# Mutating a minibinder against ribonuclease P protein component 1

The target is ribonuclease P protein component 1.

Target sequence: MRTKYNIARHELIGLDVAVMRSRNKSQVGLKGKIVDETAKTIIIGLNGNAEKSKRRVIPKAGTIFRVALDKGKVDIDGDIILGRPEDRIKKKLKKM

Starting binder: DDEEIVKLRVREEDEEEWYEGEIKIREEEHDGELKLQADLWTGDDQLMRLILGKDQAREALRFIARMFESLGYIVELILNGKIIDVN

Every structure and binding outcome here comes from computation rather than measurement.

## Round 1

Taken together, K7E and T42L are predicted to disfavor binding strongly. The binder's Thr42 hydrogen-bonds to the target backbone at Lys92 and Lys94, which a leucine side chain cannot do. Leu42 instead meets target Ile89 and Lys92 in a shifted pose, while binder position 7 makes no lasting contact either way. The starting design remains the incumbent.

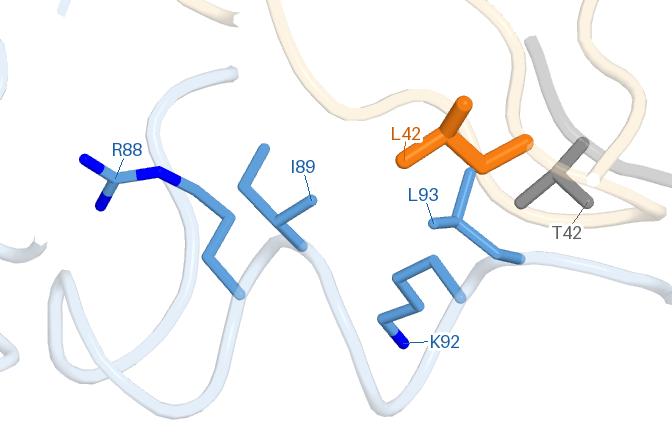
T42L near target Ile89, Lys92 and Leu93, with the old binder superposed on the new pose (old side chain gray, new orange, target residues blue). Here and below, any dashes link polar atoms that lie close in one sampled model; a bond that most other predictions lack is treated as absent in the text.

## Round 2

E12V, E20Q and I51V give a binder expected to bind better, and all are carried forward. Binder position 12 trades a salt bridge with target Lys90 for packing against Pro85 and Glu86, while binder Val10 and Tyr19 reach target Ile89. The other two mutated positions keep their backbone hydrogen bonds. Added nonpolar contact may explain the gain, though no mutation is isolated.

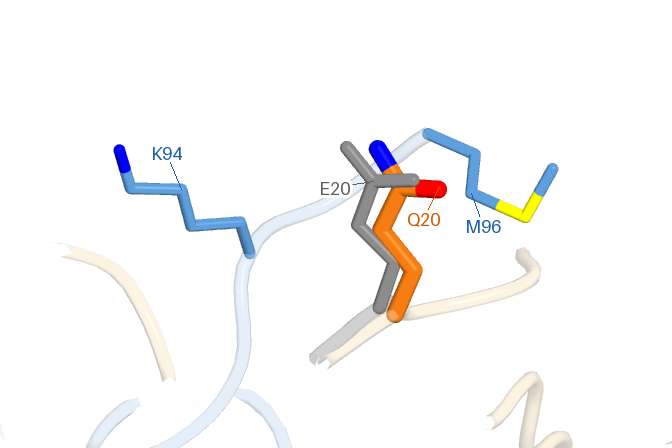
E20Q beside target Lys94 and Met96.

## Round 3

For L50D and Q56E, predicted binding is sharply down. No reliable bound arrangement emerges. In the incumbent, Leu50 rests against target Val74, and a carboxylate would plausibly pay heavily for shedding water there.

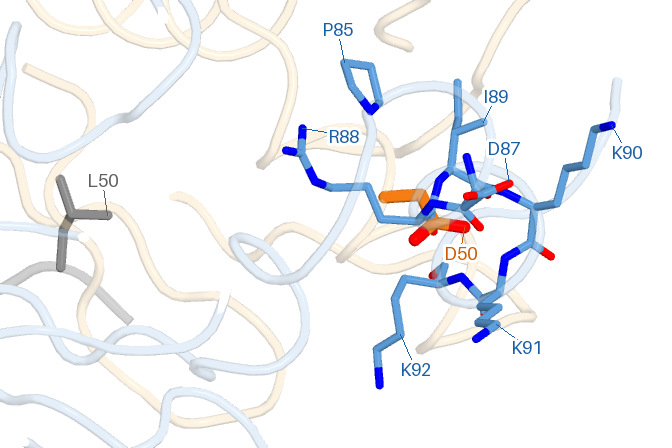
L50D, with the variant superposed on the earlier pose and target Pro85 through Lys92 drawn.

## Round 4

As a group, R9V, L50W and L71E are computed to disfavor binding greatly. The binder cannot be placed with confidence. Its original residues all touch nonpolar target side chains: Arg9 meets Met96, Leu50 meets Val74, and Leu71 meets Ile7 and Ile81. Altered size or charge could spoil any of these fits.

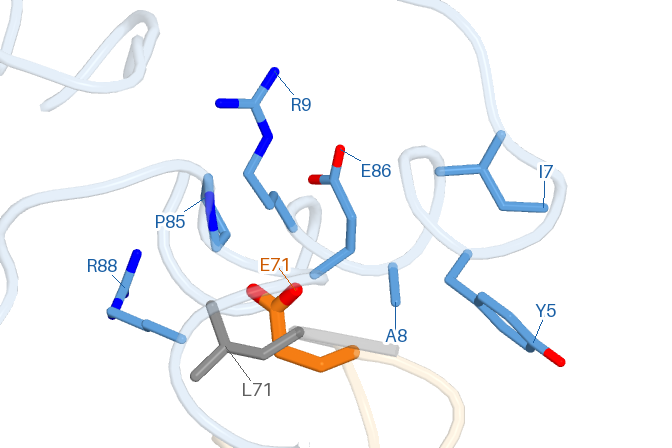
L71E with target Tyr5, Ile7, Pro85 and Arg88.

## Round 5

V12E, E28K and H30R make the modelled binding worse. The binder's restored Glu12 lies near target Glu86, suggesting repulsion, and its helix loses contacts with target Ile7 and Glu11. Binder positions 28 and 30 have no steady partner on the target before or after.

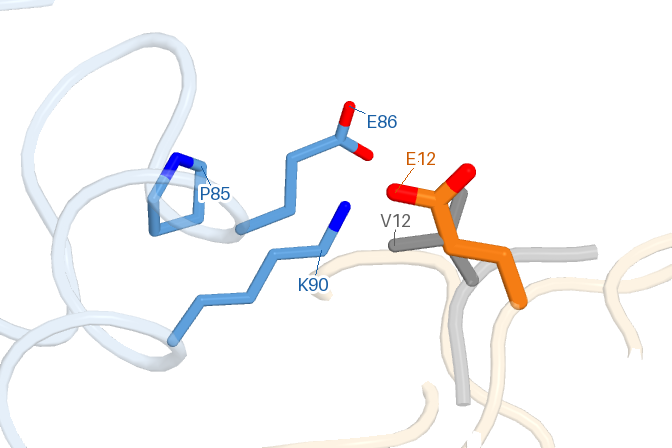
V12E near target Pro85, Glu86 and Lys90.

## Round 6

The prediction for E15D and L71I is that binding is down. The binder's Ile71 keeps leucine's partners, its position 15 loses a marginal touch on target Glu86, and its Ser70 loses a hydrogen bond to target Glu11. These small changes do not clearly explain the result.

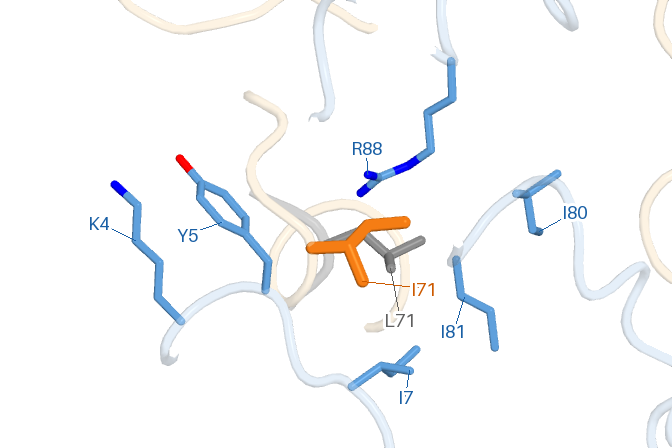
L71I among target Ile7, Ile81 and Arg88.

## Round 7

In combination, R9V and Y73V are predicted to weaken binding severely. The binder's Tyr73 lies against target Pro85, Arg88 and Ile89, hydrogen-bonding to the first two. Valine, lacking both ring and hydroxyl, retains only Ile89. Binder Val9 scarcely reaches target Met96, and the pose moves, so both shortenings may contribute.

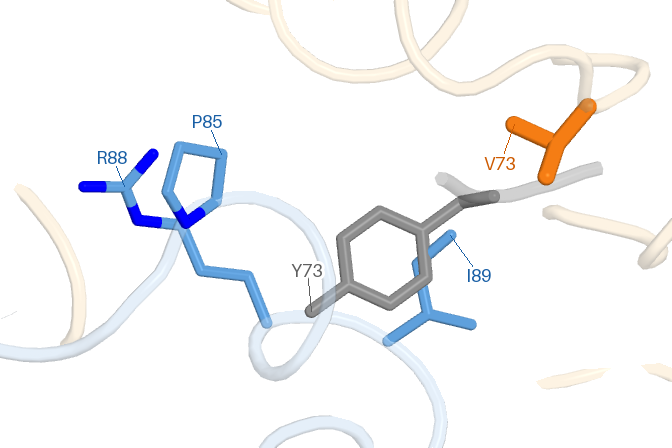
Y73V beside target Pro85, Arg88 and Ile89.

## Round 8

With Q46V and M67F, the design is expected to bind better and becomes the incumbent. On the binder's helix, Met67 touches target Ile7 and Ile76, whereas Phe67 covers Ile76, Ile80 and Ile81. The ring may fill this hydrophobic patch better, although binder Val46, still only grazing target Asp77, could contribute. The gain comes despite binder Thr42 losing its hydrogen bonds to the target.

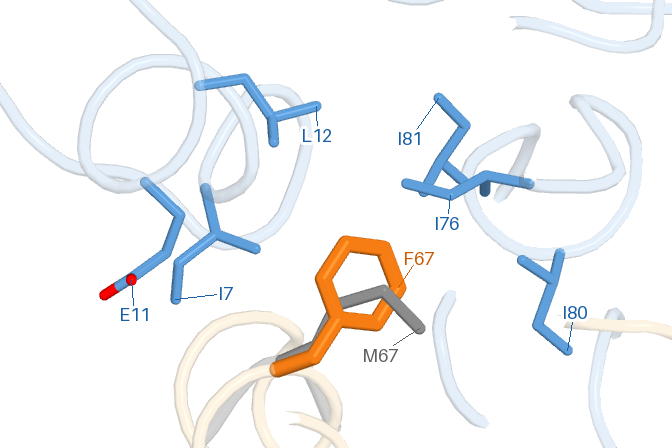
M67F among target Ile7, Ile76, Ile80 and Ile81.

## Round 9

For Q56M and S70G, computed binding is about flat, and neither is kept. The binder's Met56 leans on target Lys71 as glutamine does. Its position 70 merely exchanges a faint contact with target Glu11 for faint ones with Arg2 and Ile7.

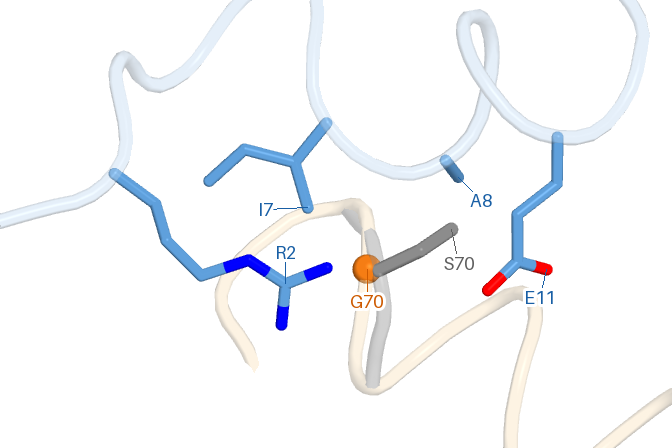
S70G near target Arg2, Ile7 and Glu11.

## Round 10

Taken together, Q20F, R49H and S70T are predicted to disfavor binding. The binder's Thr70 hydrogen-bonds to target Glu11, its His49 adds packing on target Asp75, and its Phe20 keeps the existing contacts. However, binder Arg9 and Trp18 let go of target Met96, which may outweigh the additions.

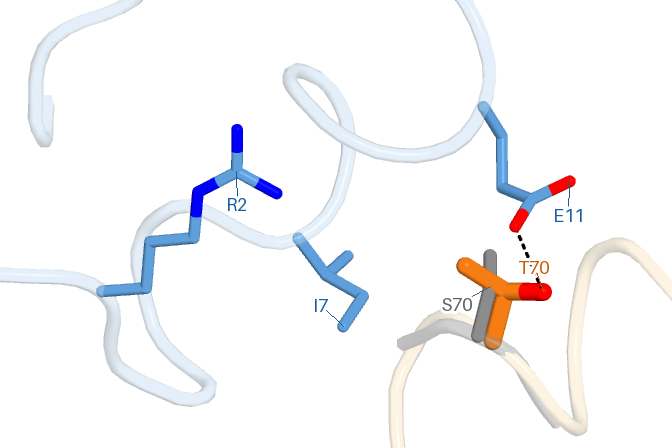
S70T with target Arg2, Ile7 and Glu11.

## Round 11

Y19W, R49D and R66P yield a binder expected to bind worse. Its Trp19 keeps tyrosine's partners, but its Asp49 brings negative charge close to target Asp75. Proline, lacking an amide hydrogen, may also disturb the binder's helix at position 66.

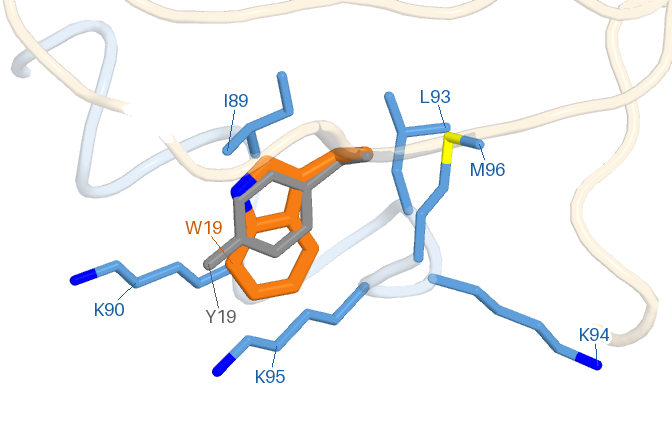
Y19W beside target Ile89, Lys90 and Leu93 through Met96.

## Round 12

The prediction for L47F and F67H is a steep fall in binding. No trustworthy complex is found. The incumbent's Leu47 and Phe67 both touch target Ile80, so extra bulk at one and polarity at the other may disrupt the same hydrophobic cluster.

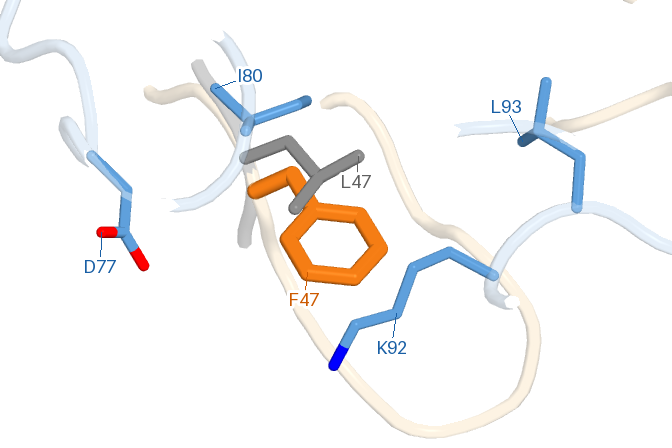
L47F near target Asp77, Ile80, Lys92 and Leu93.

## Round 13

As a pair, Y19Q and T42W are computed to disfavor binding strongly. The binder's Tyr19 spans target Ile89, Lys90 and Leu93 through Lys95, whereas glutamine only brushes Leu93 and Lys94. Binder position 42 switches from target Lys92 to Leu93, and the pose changes. Lost aromatic surface and crowding by tryptophan are both plausible causes.

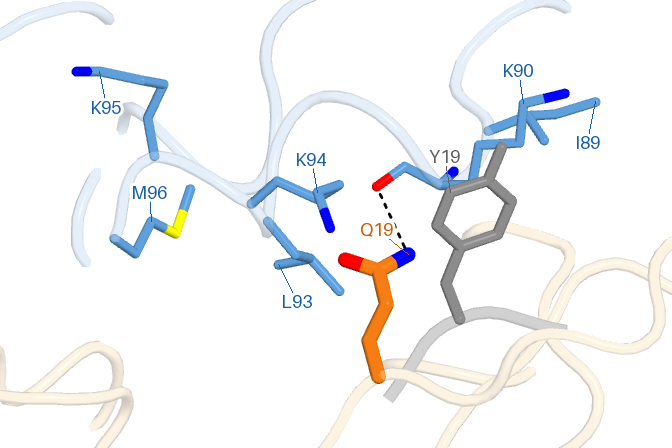
Y19Q with target Ile89, Lys90 and Leu93 through Met96.

## Round 14

L50K and Y73R make the modelled binding far worse. The binder's placement becomes uncertain. Both mutations introduce positive charge, which probably suits neither target Val74, the leucine's partner, nor target Arg88, beside the tyrosine.

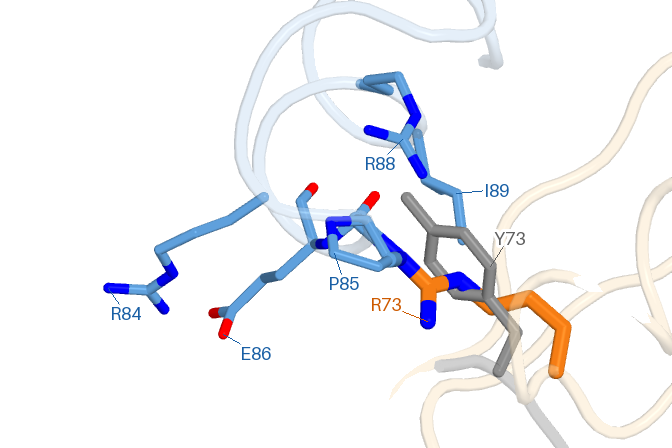
Y73R near target Arg84, Pro85, Arg88 and Ile89.

## Round 15

For T42S and Q56M, predicted binding is up, and both join the incumbent. Where the binder's Thr42 only rests on target Lys92, Ser42 hydrogen-bonds to that residue's backbone and touches target Leu93, as binder Leu47 now does too. Binder Met56 stays against target Lys71. Since Q56M also appears in the neutral round 9, serine is the likelier contributor, though it is never tested alone.

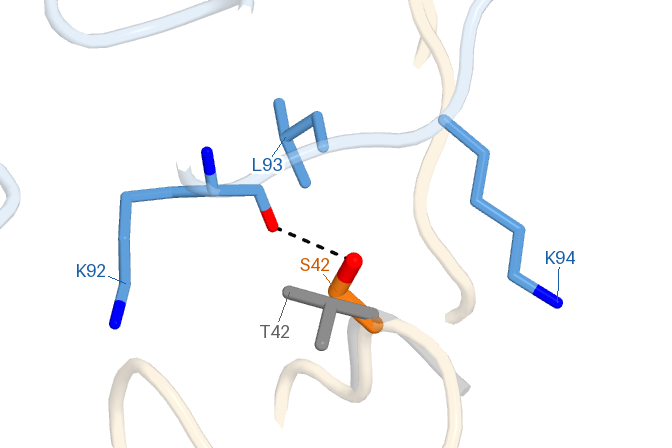
T42S beside target Lys92, Leu93 and Lys94.

## Round 16

Together, E17Y and Q20K are predicted to disfavor binding. The binder loses Glu17's salt bridge to target Lys95 and Gln20's backbone hydrogen bond to target Lys94. Removing an acid and adding a base probably suits this lysine-rich tail poorly.

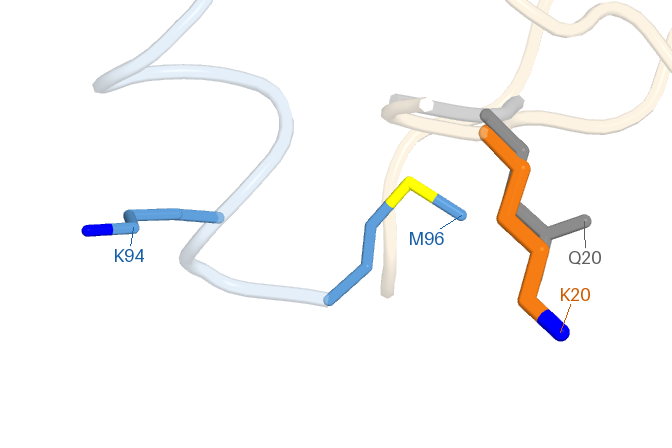
Q20K near target Lys94 and Met96.

## Round 17

With M48R and S70V, the design is expected to bind much worse. Binder position 48 moves from target Ile80 to Ile81, and position 70 from target Ile7 to Glu11. The pose slips, with binder Val51 now pairing with target Asp75. Arginine's charge may be unwelcome among the isoleucines.

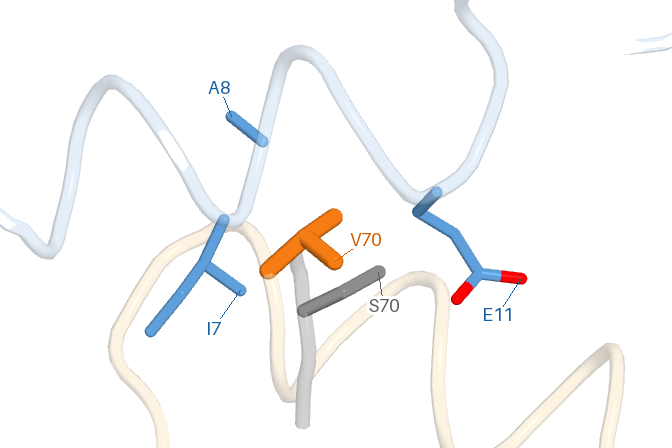
S70V with target Ile7, Ala8 and Glu11.

## Round 18

The prediction for Q20E, M56E and L71N is that binding is down. The binder's Glu20 keeps its contacts, and its Glu56 gains a salt bridge to target Lys71. Its Asn71, however, gives up leucine's packing on target Ile81 and Arg88, and binder Tyr73 also releases Arg88. The new ion pair apparently cannot compensate.

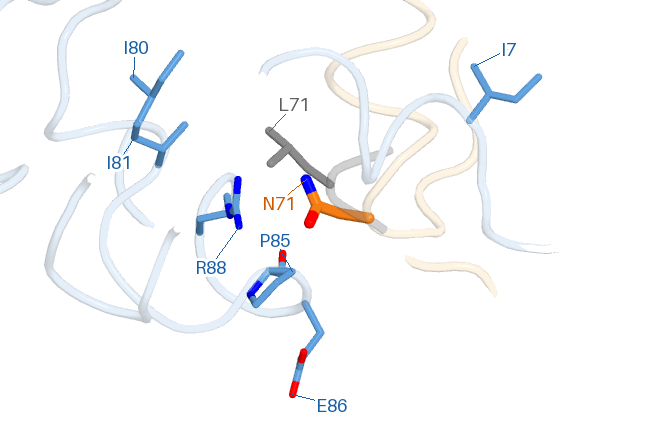
L71N among target Ile81, Pro85 and Arg88.

## The resulting design

The best design is the incumbent from round 15. It carries E12V, E20Q, T42S, Q46V, I51V, Q56M and M67F, has a confidently modelled interface, and is predicted to bind far better than the start.

Final binder: DDEEIVKLRVRVEDEEEWYQGEIKIREEEHDGELKLQADLWSGDDVLMRLVLGKDMAREALRFIARFFESLGYIVELILNGKIIDVN

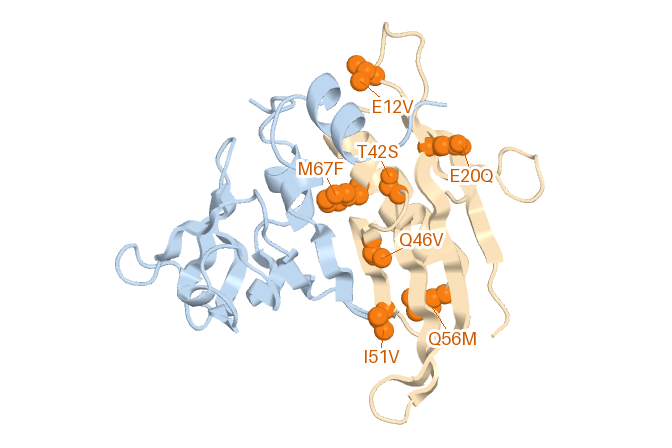
The final complex, with the target pale blue, the binder pale orange and side chains that differ from the start as orange spheres.

## What the target asks of a binder

Because mutations come in groups, preferences at single positions are inferences. The predictions favor two stretches of backbone pairing: binder positions 47, 49 and 51 with target Asp77, Asp75 and Lys73, and binder positions 18 and 20 with target Met96 and Lys94.

Around this frame they favor hydrophobic side chains, with binder Leu47, Met48, Leu50, Phe63, Phe67 and Leu71 covering the target surface formed by Val74, Ile76, Ile80 and Ile81. Binder tyrosines at 19 and 73 supply broad contact around target Ile89, and Tyr73 adds hydrogen bonds. The preferred binder also has valine at 12, a small hydroxyl side chain at 42, and an acid at 17 facing target Lys95.

The predictions disfavor charged or polar replacements at binder positions 48, 50, 67 and 71, bulk at 42, and loss of either aromatic ring at 19 or 73. They also argue against placing acids beside target Asp75 or Glu86, or lysine beside the target's basic tail. An added salt bridge or hydrogen bond should not be expected to repay the loss of established packing.